Tuning an antibody against an actinomycete carrier domain

The surface covered by this antibody was a patchwork of loops and helices, with exposed hydrophobic side chains lying among polar and charged ones. It belonged to a carrier domain-containing protein from Actinomycetes.

The target sequence: MSELTDTTASPVPSVPQEPAKDLVVEYLLAKRPELGTIDPDYDLIDNRVLDSLGFVNFLYVLEEQTGREIALEEVSPEDFRTLRRIRARFFDGE

The starting antibody Fv: VH: QVQLQESGPGLVKPSQTLSLTCSFSGFSLFIDGAGIGWIRQPSGKGLEWLAYIDFLGLKQYNPSLKSRLTISKDTSKNQVSLKITSVTAADTAVYFCARAIELYYDYWGQGTLVTVSS VL: DIQMTQSTSSLSASVGDRVTITCRASQRIDGRLAWYQQKPGKAVKLLIYYASNLQSGVPSRFSGSGSGTDYTLTISSLQQEDFATYFCQQFNLEGSTFGQGTKLEIK

Predicted structure:
Amino acid sequence: MSELTDTTASPVPSVPQEPAKDLVVEYLLAKRPELGTIDPDYDLIDNRVLDSLGFVNFLYVLEEQTGREIALEEVSPEDFRTLRRIRARFFDGE
Amino acid sequence: QVQLQESGPGLVKPSQTLSLTCSFSGFSLFIDGAGIGWIRQPSGKGLEWLAYIDFLGLKQYNPSLKSRLTISKDTSKNQVSLKITSVTAADTAVYFCARAIELYYDYWGQGTLVTVSS
Amino acid sequence: DIQMTQSTSSLSASVGDRVTITCRASQRIDGRLAWYQQKPGKAVKLLIYYASNLQSGVPSRFSGSGSGTDYTLTISSLQQEDFATYFCQQFNLEGSTFGQGTKLEIK
Repeated sequence: MSELTDTTASPVPSVPQEPAKDLVVEYLLAKRPELGTIDPDYDLIDNRVLDSLGFVNFLYVLEEQTGREIALEEVSPEDFRTLRRIRARFFDGE
Repeated sequence: QVQLQESGPGLVKPSQTLSLTCSFSGFSLFIDGAGIGWIRQPSGKGLEWLAYIDFLGLKQYNPSLKSRLTISKDTSKNQVSLKITSVTAADTAVYFCARAIELYYDYWGQGTLVTVSS
Repeated sequence: DIQMTQSTSSLSASVGDRVTITCRASQRIDGRLAWYQQKPGKAVKLLIYYASNLQSGVPSRFSGSGSGTDYTLTISSLQQEDFATYFCQQFNLEGSTFGQGTKLEIK
């Protein structure tokens, strides 16, 4: 019965991670799947990827990915214009 | 409490650019998810929608006037501006700014009269 | 572009009357319509949004209805302060259009 290869010594070299990745990018591509990828400098607002109807939902996605509550009085629309700006303002390493 | 106030030049000569400013208080475009629209009314006539800008800076323009209109948010907080180029007597009207949360206008300014005359 | 037509430019009525004002869109607008009241010397006032929703602070004698292209504003029992001009507005993500207005006058 070798199914119990039992070395419970955990083989955890690298964590198989969930691709914790990019809930923000997944959300944006779900709205505009034809983009395939999103250039970090692509204007999300002028190209209507972010608009007033979807903005609250986008904030929830961003808060889920970063683990932080966003205080709207401390940000402006320019903070959301591109992925580069979003990552610089809200992601670790800001 | 929500307030909007239009300011403009009163009198403008034909062919010049008309510049209007909407100063508002009691709300924030971004925090409240609000936008500002411009509507005009020539004397004794109906309302004509001109332009709208939302809290993200996305813009809408009356298509028959679009080539002459520019709406913008002032870098100073709580102001929205409208410019109308190459004015004629047909641009003589009372100009209103108004707040919208969902593209209908729940608070309006009192209006400012602009007369185009040589 | 969407045109809004208020076919009646003025309407005479007496206090206590039931009044109906109509607005027709040149194409379907799916209830994206608002009604406004304008009186001389006063700010324009929103009455109805999304065709049938009463704005806060507006008396319950005002109501809105309609669908597709045909919409109405109804005042169930006209009061002295209701003599004014009434405008409909369609709105969408690409722009907005007002009707020409209907002036409600004392008979």

Antibody residues carry H: for the heavy chain or L: for the light chain, and target residues have no prefix. Numbering runs sequentially along each chain. Every structure and outcome here was computed, and none was measured.

At the start, H:Phe30 in CDR-H1 lay against Phe55, Leu72, Val75, Ser76, Pro77 and Phe80, while H:Ile31 touched Glu73. In CDR-H2, H:Phe55, H:Leu56 and H:Leu58 together covered Ile45, Arg48, Asp51, Ser52 and Phe55. From CDR-L3, L:Leu93 reached Leu53. This design was the first baseline, the running best on which each round's swaps were made.

Round 1. Per the model, the CDR-H2 swaps H:F55R, H:L56W and H:L58F together probably lowered affinity a great deal. The original side chains had formed a hydrophobic cover over Ile45, Phe55 and their neighbours, but the variant could not be placed reliably on the target. Added charge or bulk may have been responsible, though no single swap could be blamed. All three were dropped.

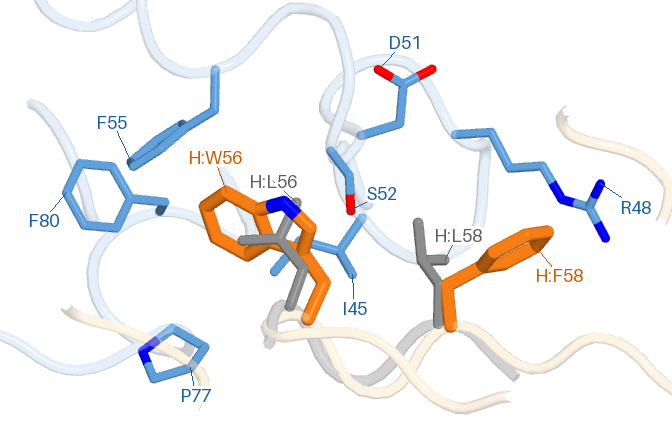
H:L56W and H:L58F near Ile45, Arg48, Asp51 and Phe55, with old side chains in gray, new ones in orange and target residues in blue. In every panel, a dashed line is a polar contact in that particular model; the text counts only contacts that most of the models share.

Round 2. Due to H:F30W in CDR-H1, the predicted interaction was reinforced. Tryptophan kept all of phenylalanine's packing partners and added hydrogen bonds to the backbone of Leu72 and Val75. Its indole combines a broad aromatic face with an NH donor, which likely suited a greasy patch edged by accessible backbone. The swap entered the baseline.

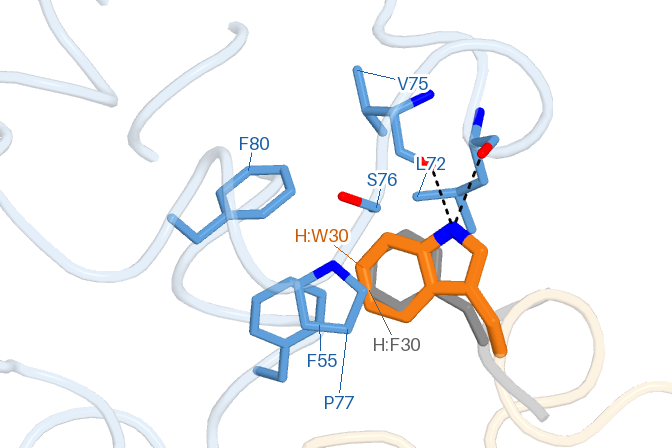
H:F30W among Phe55, Leu72, Val75, Ser76, Pro77 and Phe80.

Round 3. Modelled binding after L:L93Q in CDR-L3 was about the same. In this baseline, leucine touched Asp51 and Leu53. Glutamine kept Leu53, lost Asp51 and made a backbone hydrogen bond to Arg48, apparently an even trade. Leucine stayed.

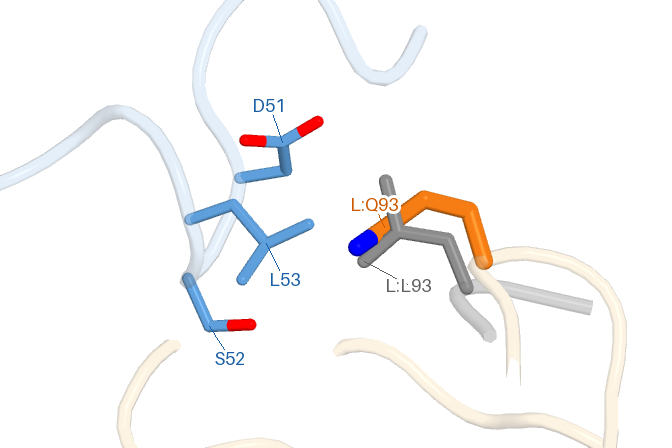
L:L93Q beside Asp51, Ser52 and Leu53.

Round 4. The sequence containing H:I31V in CDR-H1 was predicted to bind more loosely. Isoleucine had been reaching both Leu72 and Glu73, whereas valine, one carbon smaller, reached only Glu73. The lost hydrophobic contact was the likely cost, and isoleucine was kept.

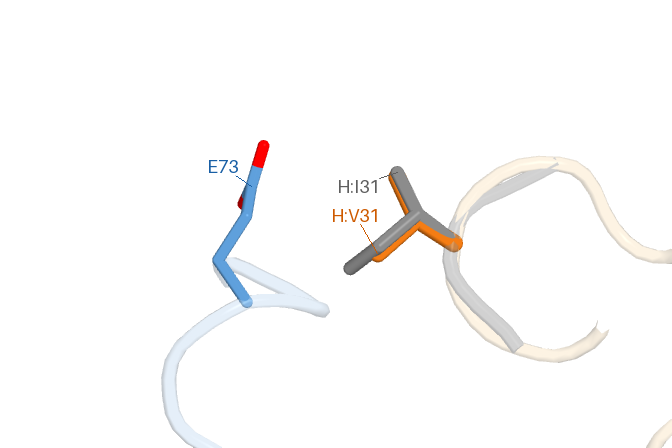
H:I31V beside Glu73, with the old binder laid onto the new pose.

Round 5. According to the model, H:L58W in CDR-H2 probably lowered affinity. Leucine had rested against Ile45, Arg48 and Asp51, but tryptophan met only Arg48. The large, rigid ring seemed unable to settle into the same space, so the baseline stood.

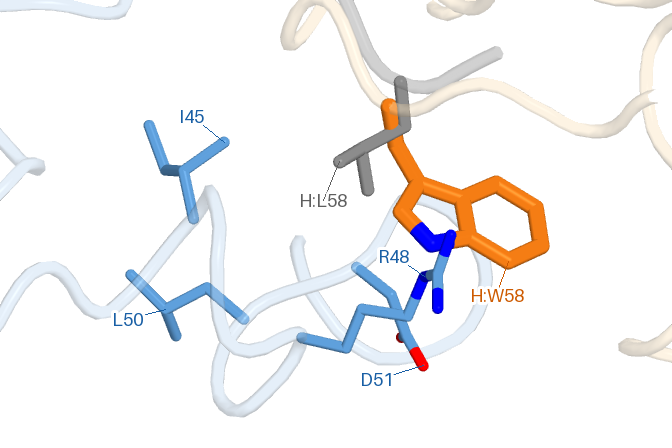
H:L58W near Ile45, Arg48, Leu50 and Asp51.

Round 6. With H:W30V, the computed interaction was badly undermined. Tryptophan had spanned the patch around Phe55, Leu72 and Phe80 and bonded to its backbone, while the valine variant gave no trustworthy pose. A small branched side chain presumably could not stand in for the ring. Tryptophan remained.

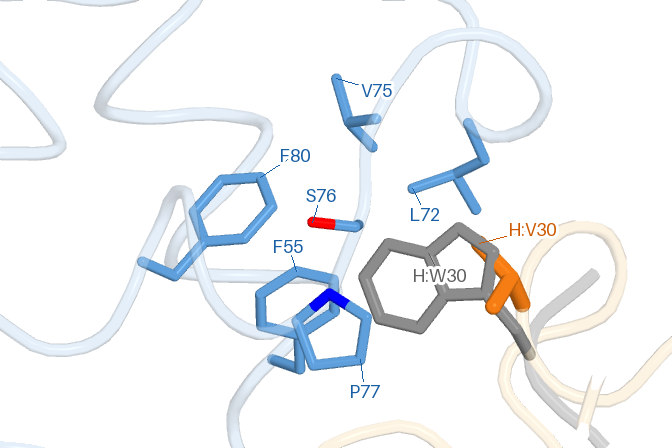
H:W30V with Phe55, Leu72, Val75, Pro77 and Phe80.

Round 7. Predicted binding after H:G33L in CDR-H1 was much stronger. Glycine had made no lasting contact, whereas leucine settled against Phe55 and Leu72, both already partners of H:Trp30. H:Leu56 also picked up Leu50. The new side chain appeared to fill an empty space beside the hydrophobic patch, and it was carried forward.

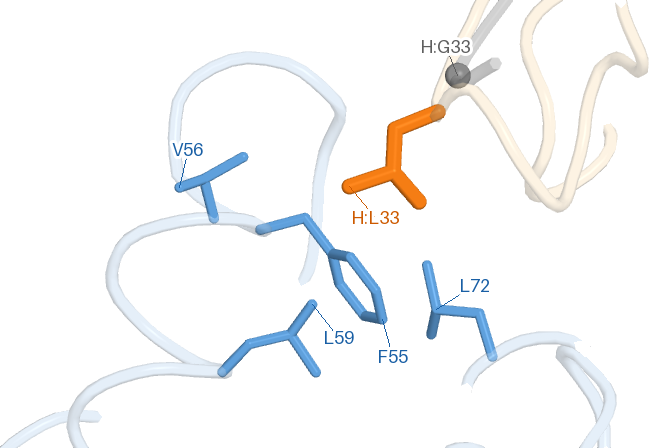
H:G33L near Phe55, Val56, Leu59 and Leu72.

Round 8. The sequence containing H:Y52F in CDR-H2 was expected to bind about as tightly as the baseline. Tyrosine had only grazed Ser52, and phenylalanine made no persistent contact. The hydroxyl seemed to contribute little in this design, and the swap was not adopted.

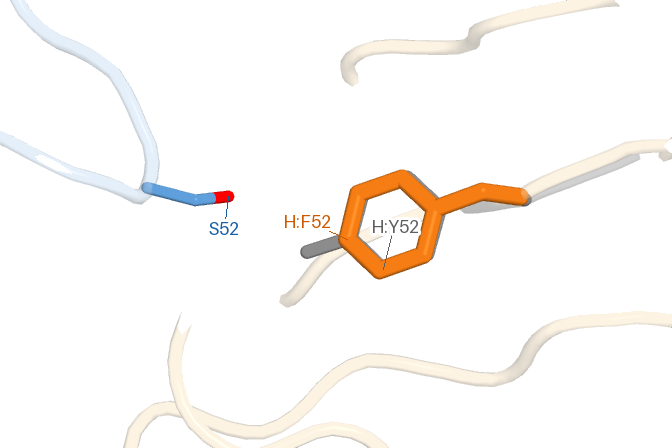
H:Y52F beside Ser52.

Round 9. Per the model, H:L56I in CDR-H2 probably reduced affinity. Isoleucine held on to Ile45 and Phe55 but lost leucine's contacts with Leu50 and Asp51. Nearby, H:Asp54 stopped packing against Ser52 and H:Leu58 against Ile45, although L:Leu93 gained a backbone hydrogen bond to Arg48. Branching closer to the backbone may have changed how the loop sat. Leucine was retained.

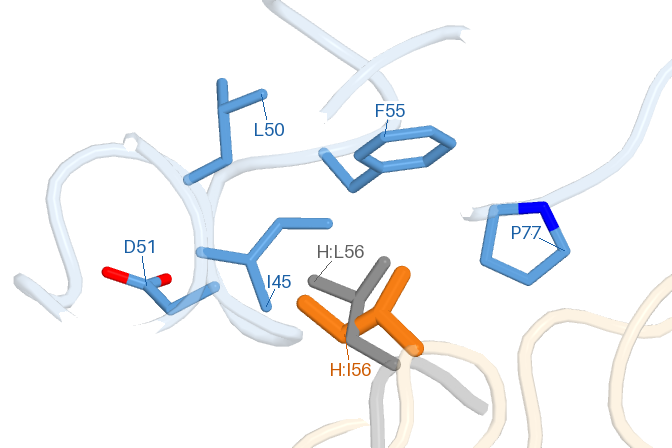
H:L56I among Ile45, Leu50, Asp51, Phe55 and Pro77.

Round 10. Due to H:L33K, the modelled interaction was undermined. Lysine still touched Leu72 but exchanged Phe55 for Val56. H:Leu56 also lost Leu50, while L:Leu93 gained a backbone hydrogen bond to Arg48. Lysine's carbon chain could probably mimic part of leucine, but its charged tip was a poorer match for these nonpolar neighbours. The baseline kept leucine.

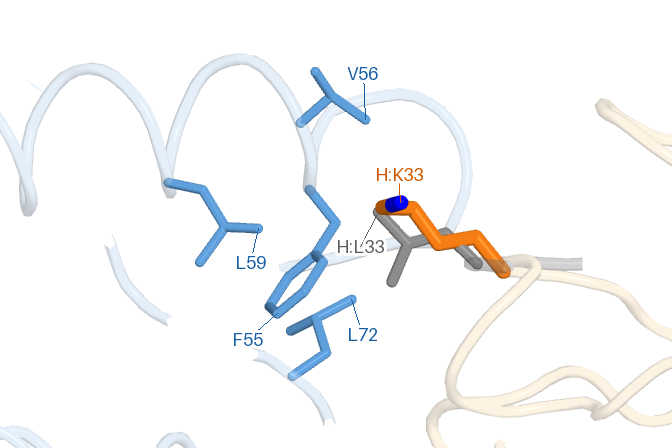
H:L33K near Phe55, Val56, Leu59 and Leu72.

Round 11. Computed binding after H:W30Y was much weaker. Tyrosine kept most of tryptophan's partners but lost Phe55 and the hydrogen bonds to the Leu72 and Val75 backbone. Its ring is smaller, and its hydroxyl was presumably badly placed to replace the indole NH. The swap was discarded.

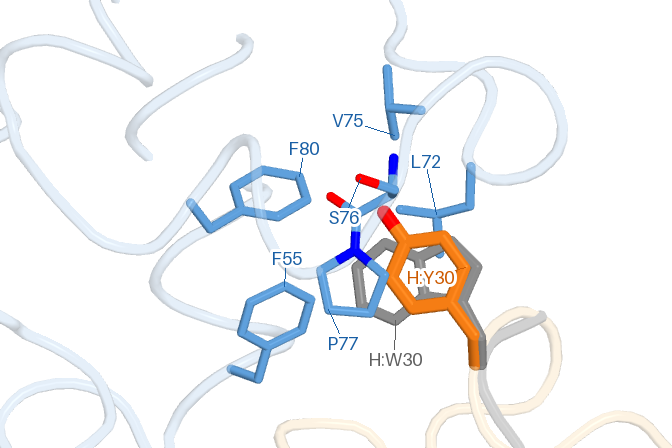
H:W30Y among Phe55, Leu72, Val75, Ser76, Pro77 and Phe80.

Round 12. The sequence containing H:W30E was predicted to bind far more loosely. Of tryptophan's contacts, glutamate retained only Pro77. The losses spread, as H:Ile31 let go of Leu72 and H:Leu56 of Leu50. A carboxylate is costly to bury against hydrophobic residues, which likely explained the retreat. Tryptophan again stayed.

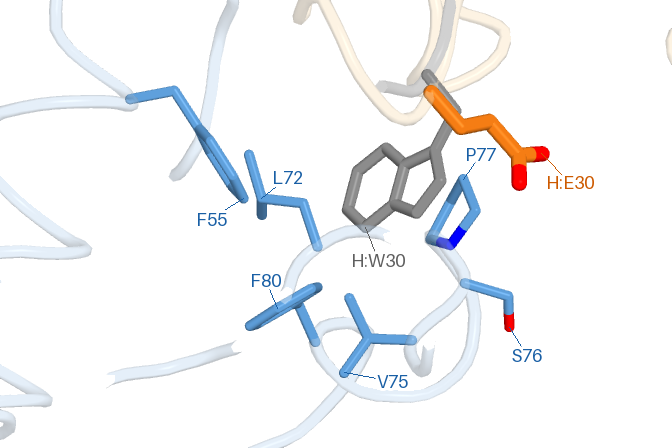
H:W30E with Phe55, Leu72, Val75, Pro77 and Phe80.

Round 13. In the model, the combination of H:L56F, H:L58I and L:L93Q probably boosted affinity. H:Phe56 kept Ile45, Leu50, Asp51 and Phe55 and extended to Pro77 and Phe80, while H:Ile58 had the same partners as the leucine before it. L:Gln93 gave up Leu53 but stayed against Asp51, hydrogen bonded to it and made a backbone hydrogen bond to Arg48. Wider aromatic packing and the new polar contacts could both have helped, and this round could not separate them. All three swaps joined the baseline.

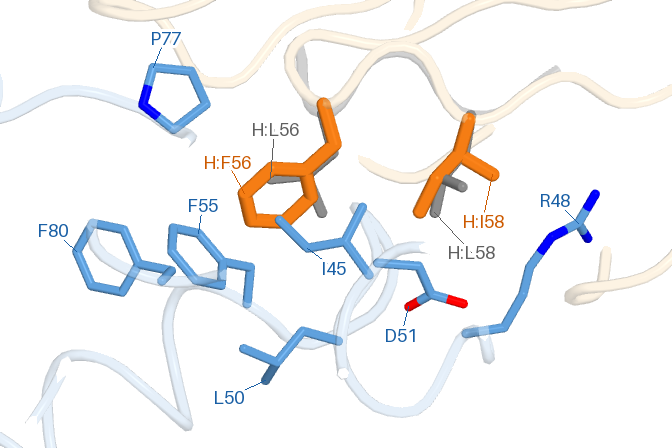
H:L56F and H:L58I near Ile45, Arg48, Leu50, Asp51, Phe55, Pro77 and Phe80.

Round 14. Owing to H:D54K in CDR-H2, the predicted interaction was severely undermined. Aspartate had hydrogen bonded to the backbone of Ser52, whereas lysine merely leaned on that residue. The hydrogen bonds from H:Tyr52 to Ser52 and from L:Gln93 to Arg48 also disappeared. Replacing a short acceptor with a long, positive donor probably disrupted a connected polar network. Aspartate was kept.

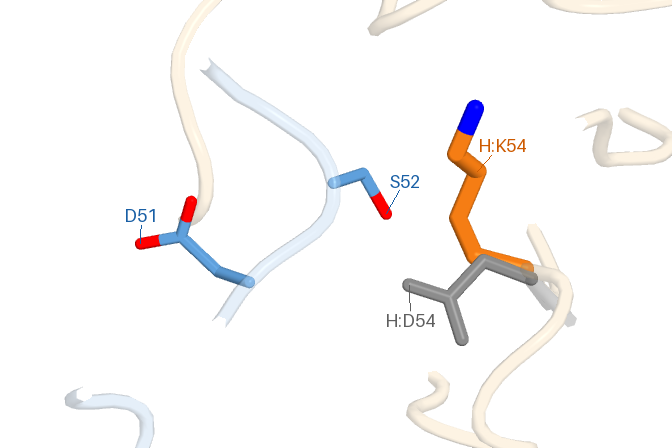
H:D54K beside Asp51 and Ser52.

Round 15. Expected binding after L:R32N in CDR-L1 was essentially the same. Arginine had just brushed Leu53, and asparagine found no stable partner. The position seemed too peripheral for the lost charge to matter, and the baseline was left alone.

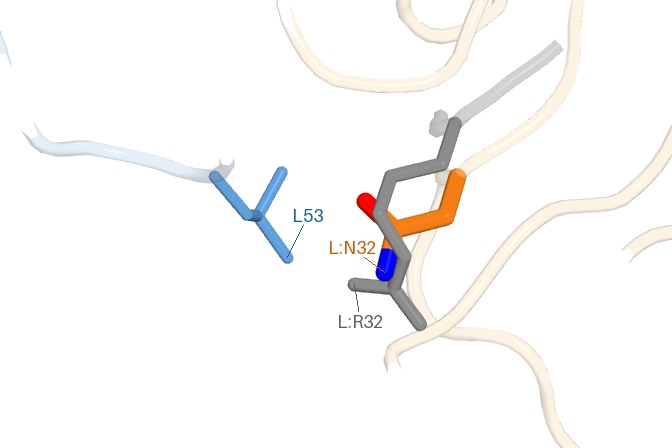
L:R32N beside Leu53.

Round 16. The sequence containing H:W30F, a return to the starting residue, bound more loosely in the model. Phenylalanine covered most of the patch but lacked the Phe55 contact and the hydrogen bonds to the backbone. H:Ile31 lost Leu72, and L:Gln93 gained Leu53 while losing its Arg48 bond and its packing against Asp51. As in round 2, the indole's size and donor seemed to matter, so tryptophan stayed.

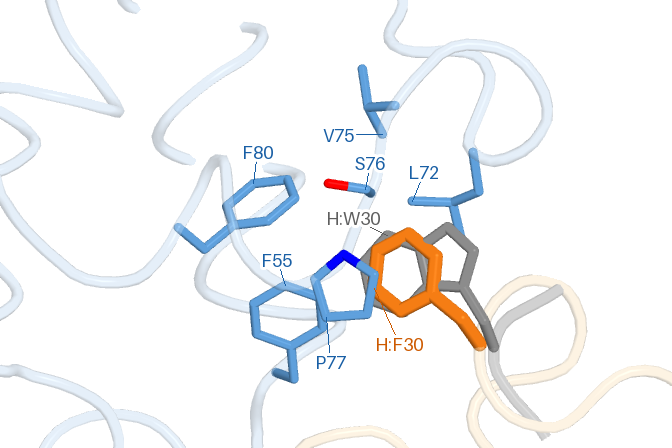
H:W30F among Phe55, Leu72, Val75, Ser76, Pro77 and Phe80.

Round 17. Per the model, the reversion H:I58L probably left affinity about where it was. Both side chains touched Ile45, Arg48 and Asp51. H:Phe56 lost Phe80 and L:Gln93 lost its bond to Arg48, and the contacts did not explain why that cost so little. The result suggested that the gain in round 13 came mainly from one or both of the other swaps. Isoleucine remained.

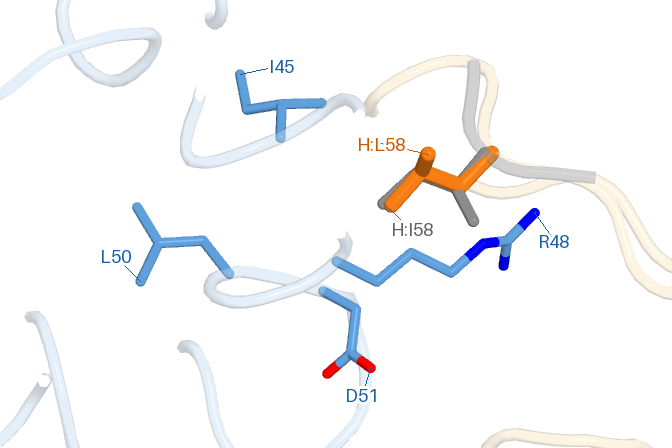
H:I58L near Ile45, Arg48, Leu50 and Asp51.

The best design overall was the one from round 13, carrying H:F30W, H:G33L, H:L56F, H:L58I and L:L93Q. Its predicted binding was far better than that of the starting antibody, and its interface was modelled with confidence. That interface also included a backbone hydrogen bond from H:Lys59 to Arg48 and a contact between H:Leu103 in CDR-H3 and Leu53.

The final sequence: VH: QVQLQESGPGLVKPSQTLSLTCSFSGFSLWIDLAGIGWIRQPSGKGLEWLAYIDFFGIKQYNPSLKSRLTISKDTSKNQVSLKITSVTAADTAVYFCARAIELYYDYWGQGTLVTVSS VL: DIQMTQSTSSLSASVGDRVTITCRASQRIDGRLAWYQQKPGKAVKLLIYYASNLQSGVPSRFSGSGSGTDYTLTISSLQQEDFATYFCQQFNQEGSTFGQGTKLEIK

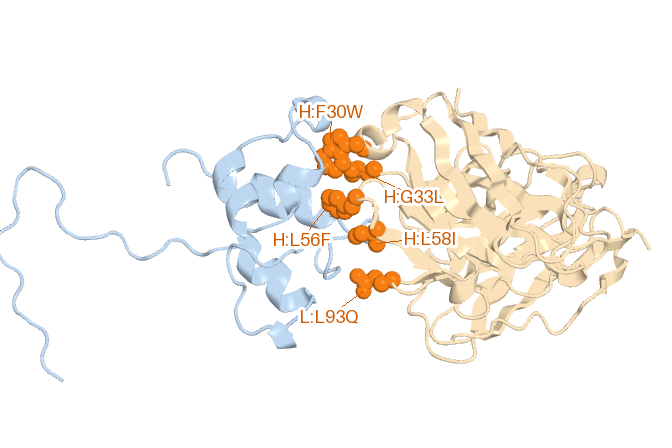
The whole final complex, with the target in pale blue, the binder in pale orange and the side chains that differ from the start as orange spheres.

Taken together, the predictions favored a binder that covered the hydrophobic patch around Phe55, Leu72, Pro77 and Phe80 while satisfying its polar edges. In CDR-H1, that meant tryptophan at H:30 for packing and backbone hydrogen bonds, isoleucine at H:31 to reach Leu72, and leucine at H:33 to fill the space by Phe55. In CDR-H2, they favored a medium aliphatic side chain at H:58, either leucine or isoleucine, and aspartate at H:54 to meet the backbone of Ser52. Phenylalanine at H:56 and glutamine at L:93 were favored as part of a combination, since the first was never tried alone and the second made little difference by itself.

The predictions argued against anything smaller than tryptophan at H:30, especially valine, tyrosine or glutamate, and against lysine at H:33 or H:54. Shape counted as well as hydrophobicity: valine at H:31, isoleucine at H:56 and tryptophan at H:58 were all nonpolar, yet each lost contacts and weakened the modelled binding.